The target was a phage related protein.

Target sequence: MAQKHISIKLWFEEEGKYKTFIAPRTNTKTLFEALKLDETASKAKNLKEVLKSLEDRMKFIVRVFHNQFTLEDFQEGLQSFEVSDEVRRIMGEIMGYEEPDEEEDFLPAAETEDLQLKTE

Starting minibinder sequence: DRERERLRRELLEDVAEARREAEAELREEPVDSVFIERYNQIRENAEAFEAEIRDGLGDDLAALRLFRDHVLESYRFLKARVRQWLARQRRQ

All structures and changes in binding described here were computed, and none has been tested by experiment.

The first candidate combined Phe77Arg and Gln92Glu and was predicted to bind far more weakly than the starting design. Phe77, on binder helix 3, had lain against target Asp38, Arg88, Met91, Gly92, Met95 and Tyr97, whereas the binder's terminal Gln92 had no lasting contact. The mutant could not be placed reliably. A positive charge among nonpolar groups and beside target Arg88 was the likely problem, although the two mutations were not separated.

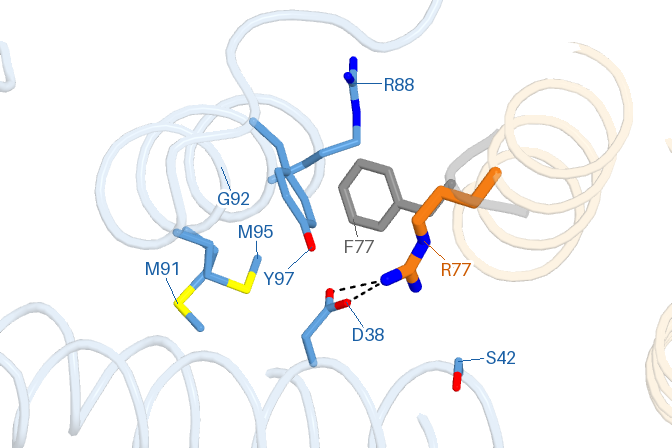
Phe77Arg is shown with the old side chain in gray, the new one in orange and target residues, including Arg88, Met91, Met95 and Tyr97, in blue. Dashes in these pictures mark polar contacts in a single prediction; the description keeps to bonds found in a majority of the models.

With Glu25Asn in helix 1 and Glu29Lys in the following loop, predicted affinity was lower. Neither glutamate had engaged the target steadily, and the new lysine only grazed target Gln116. The binder shifted, bringing its Leu86 against target Leu115 while its Asn45 lost a hydrogen bond to the backbone of target Ala44. That loss may have contributed, and the starting design remained the parent sequence.

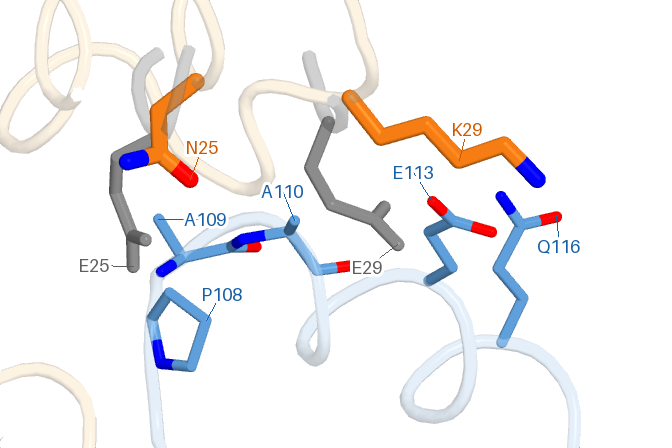
Glu25Asn and Glu29Lys are shown with target Pro108, Glu113 and Gln116.

Ile42Val, in helix 2, left predicted affinity about the same and was not kept. Both side chains just brushed target Ser42, so the extra methyl group of isoleucine apparently added little.

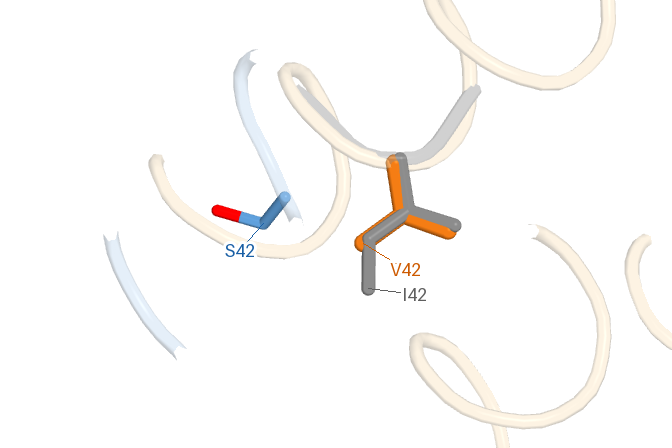
Ile42Val is shown with target Ser42.

Leu66Tyr, in helix 3, was predicted to bind much more weakly. The leucine had made light contact with target Val50, Leu51, Leu54 and Ser84, and the tyrosine version gave no trustworthy complex. This mostly aliphatic patch may have had no room for a larger, rigid ring with a polar tip.

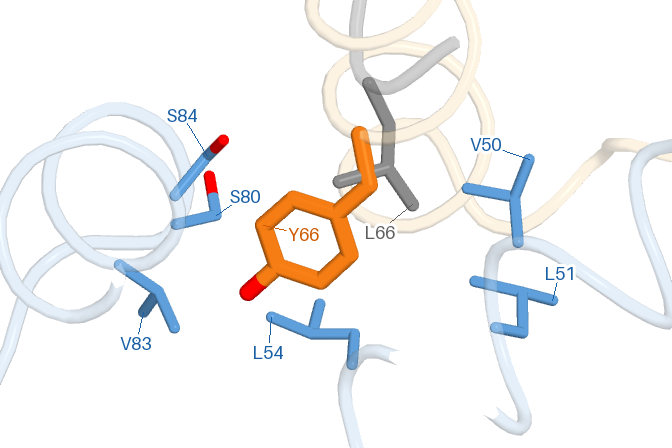
Leu66Tyr is shown with target Val50, Leu51, Leu54 and Ser84.

Predicted affinity was also far lower for Phe77Glu. Without the ring that had rested on target Met91, Gly92, Met95 and Tyr97, no convincing binding mode emerged. Glutamate would cover that surface poorly and bring a like charge toward target Asp38. As a single mutation, it was more direct evidence that the site favored a large nonpolar side chain.

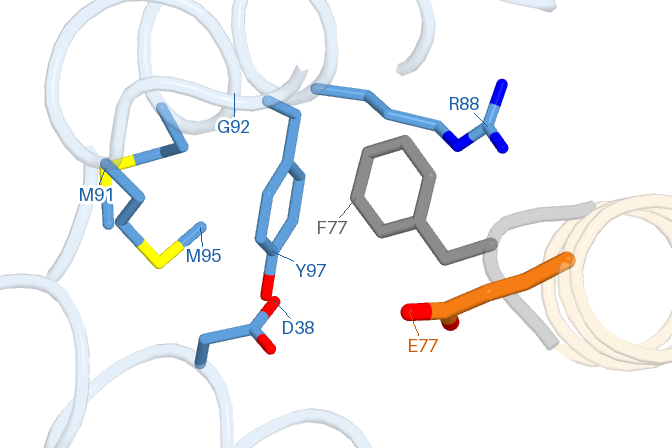
Phe77Glu is shown with target Asp38, Arg88, Met91, Met95 and Tyr97.

The next candidate carried Asp69Gln and Arg90Ile, both in helix 3, and was predicted to bind far more weakly. Binder Asp69 had sat against target Ser84 and hydrogen-bonded to it, while binder Arg90 had no consistent partner on the target. The mutant's placement was uncertain. A longer, neutral glutamine might have spoiled the hydrogen bond, but an effect of Arg90Ile could not be excluded.

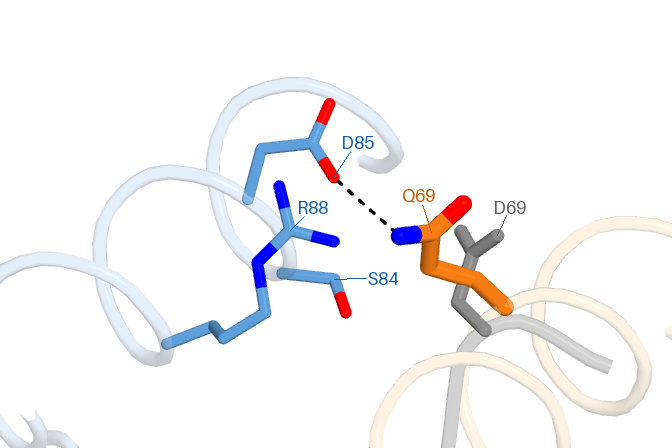
Asp69Gln is shown with target Ser84, Asp85 and Arg88.

Leu66Gln gave a much lower predicted affinity. The leucine's glancing contacts with target Val50, Leu51 and Leu54 gave way to a poorly defined complex. Glutamine is close to leucine in size, which suggested that a polar amide was itself unwelcome beside these hydrocarbon side chains.

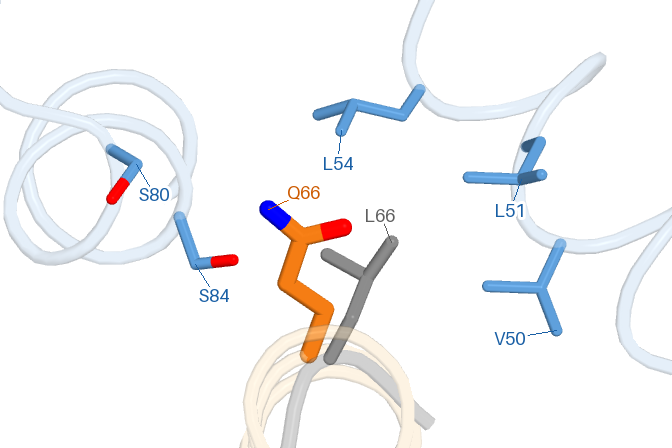
Leu66Gln is laid onto the parent's pose beside target Val50, Leu51, Leu54 and Ser84.

Glu29Lys together with Glu73Phe was predicted to bind far more weakly. Glu73, on binder helix 3, had formed a salt bridge with target Arg57 and leaned on target Arg88, while the loop residue Glu29 had no stable contact. No dependable pose was found. A bulky ring may have fitted badly between the arginines, though Glu29Lys had also appeared in an earlier candidate with lower predicted affinity.

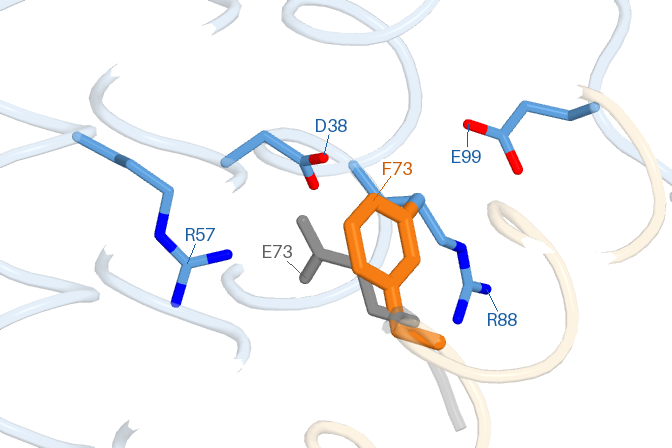
Glu73Phe is shown with target Asp38, Arg57, Arg88 and Glu99.

For Ile42His in helix 2 with Gln89Met in helix 3, predicted affinity was again much lower. Binder Ile42 had only skimmed target Ser42, and binder Gln89 had made no regular contact, yet the mutant could not be positioned with confidence. These sparse contacts did not explain so large an effect.

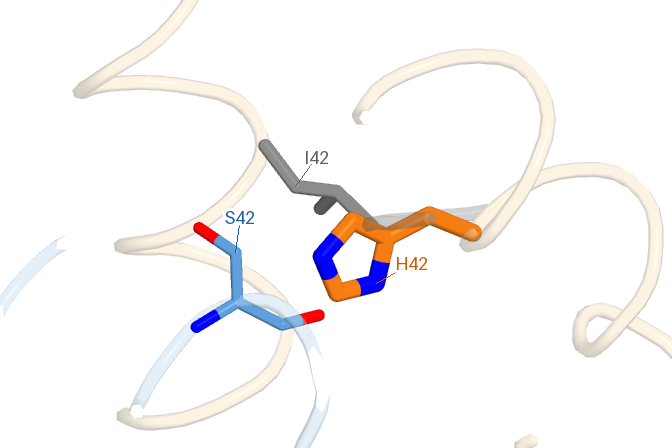
Ile42His is laid onto the parent's pose beside target Ser42.

Glu73Met was predicted to bind more tightly, and this candidate became the parent sequence. The salt bridge to target Arg57 was gone, but the methionine lay against both that residue and target Arg88. Arginine offers a hydrocarbon stem and a flat face as well as a charge, and a slender, flexible side chain could plausibly fit along these where a stiff ring could not. Methionine also costs less than glutamate to withdraw from water.

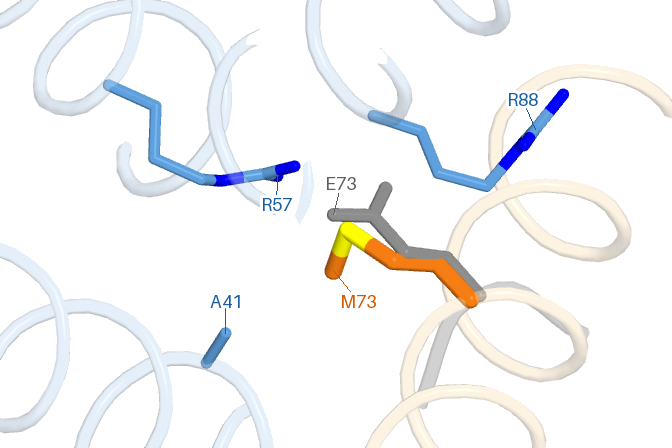
Glu73Met is shown with target Ala41, Arg57 and Arg88.

On this new parent, His70Phe and Gln84Ala in helix 3 lowered predicted affinity sharply. Binder His70 had nestled against target Ala41, Ala44 and Val50, with hydrogen bonds to the Ala41 backbone and to target Arg57. Binder Gln84 had hydrogen-bonded to the backbone of target Gly96 and touched the adjacent Tyr97. Neither replacement side chain could make such bonds, which may be why no credible complex formed, but their separate costs remained unknown.

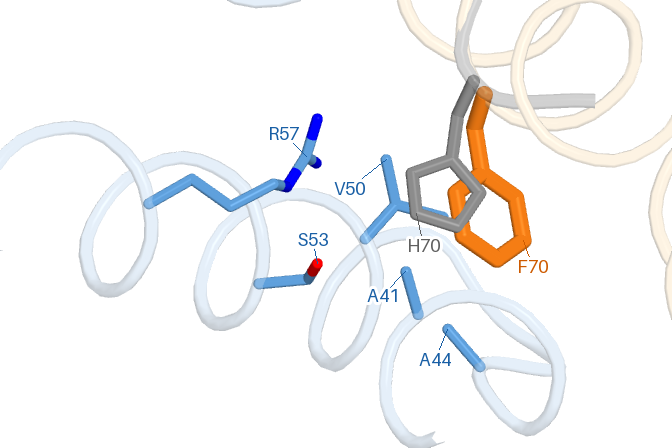
His70Phe is laid onto the parent's pose beside target Ala41, Ala44, Val50 and Arg57.

The candidate with Ala63Tyr was predicted to bind far more weakly. The alanine, early in helix 3, had rested against target Leu47, and with tyrosine the binder had no well-defined position. The two proteins probably approached too closely here to admit an aromatic ring.

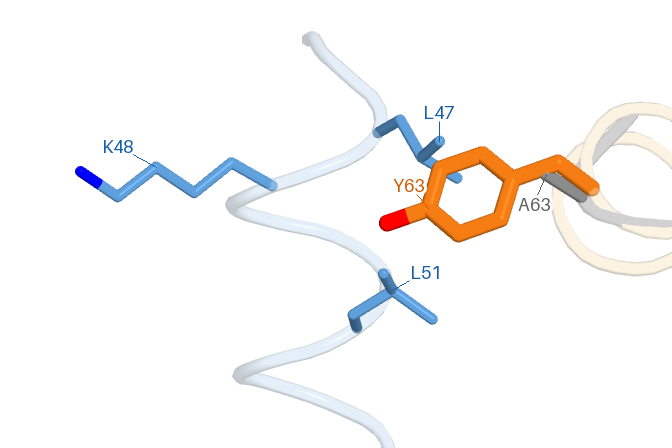
Ala63Tyr is laid onto the parent's pose beside target Leu47, Lys48 and Leu51.

Predicted affinity was higher with Ala24Arg in helix 1 and Asn45Ser in helix 2, and both joined Met73 in the parent sequence. Binder position 24 had no persistent target contact before or after. Asn45 had hydrogen-bonded to the backbone of target Ser42 and Ala44, and serine kept only the bond to Ala44, while binder Ala48 gained contact with target Lys45. The shorter side chain may have let helix 2 settle against this target loop, although neither mutation was tested alone.

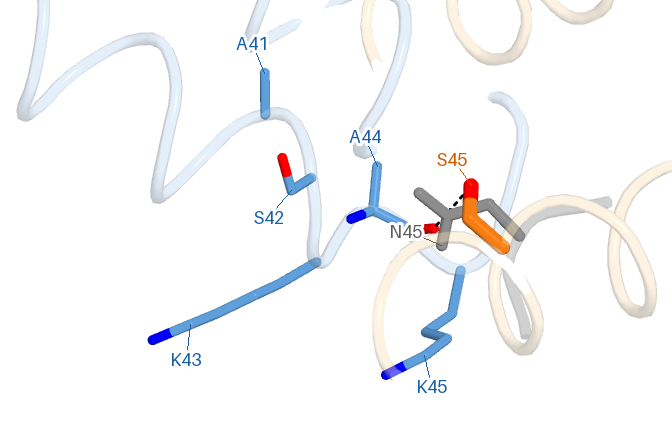
Asn45Ser is shown with the target stretch from Ala41 to Lys45.

Leu66Ala was predicted to bind more weakly than this parent. Of the leucine's light contacts with target Val50, Leu51, Leu54 and Ser84, alanine retained only the one with Val50. Elsewhere, binder Leu57 met target Leu47 and binder Lys79 formed a salt bridge with target Glu104, evidently without compensating. Alanine seemed too small to cover the patch.

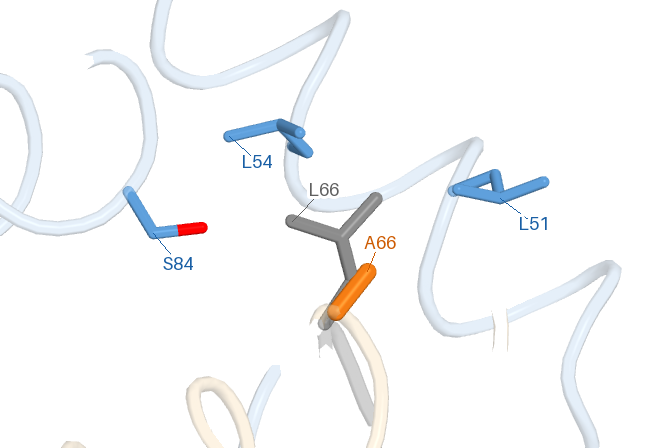
Leu66Ala is shown with target Leu51, Leu54 and Ser84.

Pairing Glu52Ala in helix 2 with the reversion Met73Glu gave a lower predicted affinity. Binder position 52 lost its contact with target Leu47, the restored glutamate remade its salt bridge with target Arg57 while still touching Arg88, and the pose moved. This agreed with the earlier preference for methionine, though the shortened side chain at 52 could have contributed.

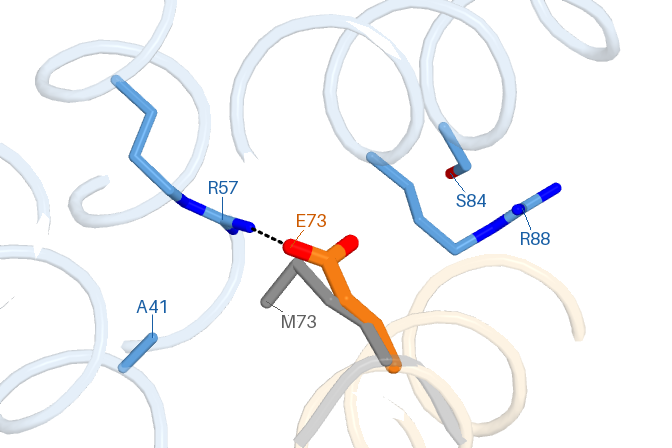
Met73Glu is shown with target Ala41, Arg57, Ser84 and Arg88.

Gln41Glu, in helix 2, made no appreciable difference to predicted affinity and was not carried forward. The binder shifted, but glutamate lay against target Lys43 as glutamine had. No salt bridge appeared, which may be why the complementary charge brought no benefit.

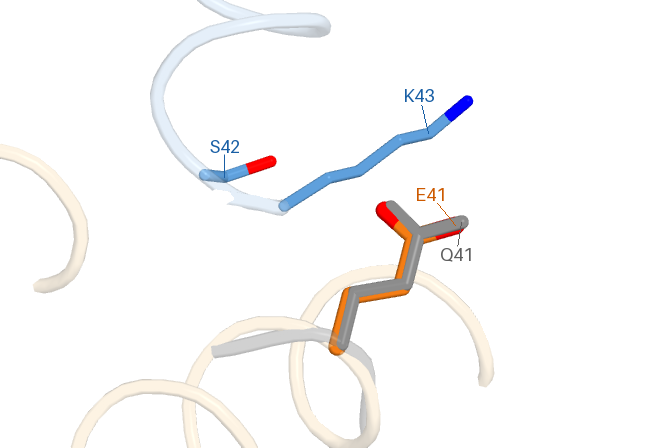
Gln41Glu is shown with target Ser42 and Lys43, with the parent laid onto the new pose.

The Glu29Asn candidate was predicted to bind about as tightly as the parent sequence, which was retained. Neither side chain at this loop position kept contact with the target, consistent with a site outside the interface.

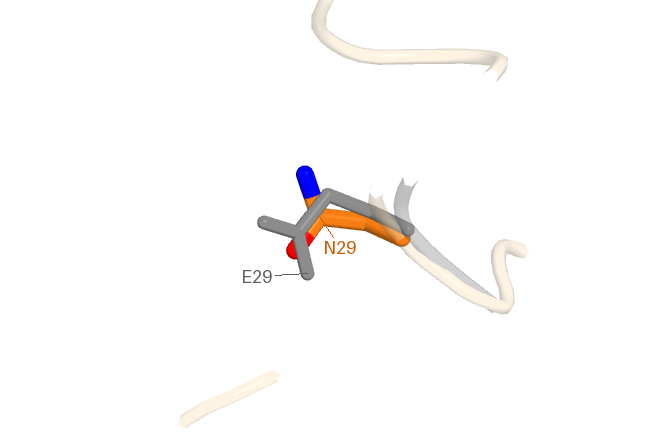
Glu29Asn is shown with the parent laid onto the new pose and no target residue near enough to draw.

The best design thus carried Ala24Arg, Asn45Ser and Glu73Met. It had a confidently modeled interface and was predicted to bind far more tightly than the starting design.

Final sequence: DRERERLRRELLEDVAEARREAERELREEPVDSVFIERYNQIRESAEAFEAEIRDGLGDDLAALRLFRDHVLMSYRFLKARVRQWLARQRRQ

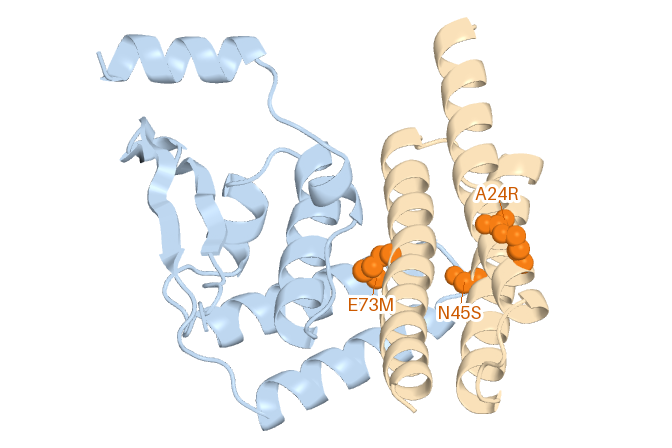
The final complex is shown with the target in pale blue, the binder in pale orange and the side chains from Ala24Arg, Asn45Ser and Glu73Met as orange spheres.

Taken together, the predictions favored an interface carried mainly by binder helix 3. They called for a large nonpolar ring at 77 against target Met91, Met95 and Tyr97, a flexible nonpolar methionine at 73 between target Arg57 and Arg88, and a medium-sized aliphatic residue at 66, where leucine outperformed every alternative tried despite its light contacts. A small residue suited binder position 63, and binder Phe67, never varied, covered target Asn46, Leu47 and Val50. The predictions also favored keeping the hydrogen-bonding side chains of binder Asp69, His70 and Gln84, though that evidence came from paired mutations.

Helix 2 supplied a more polar edge, with binder Arg38 and Glu44 forming salt bridges to target Asp38 and Lys45, respectively, and a small serine at 45, introduced together with Arg24, reaching the target backbone. The changes to avoid, on these predictions, were a charge at 77, an aromatic ring at 63 or 66 and possibly at 73, a polar or very small residue at 66, and replacements that remove the hydrogen bonds along helix 3.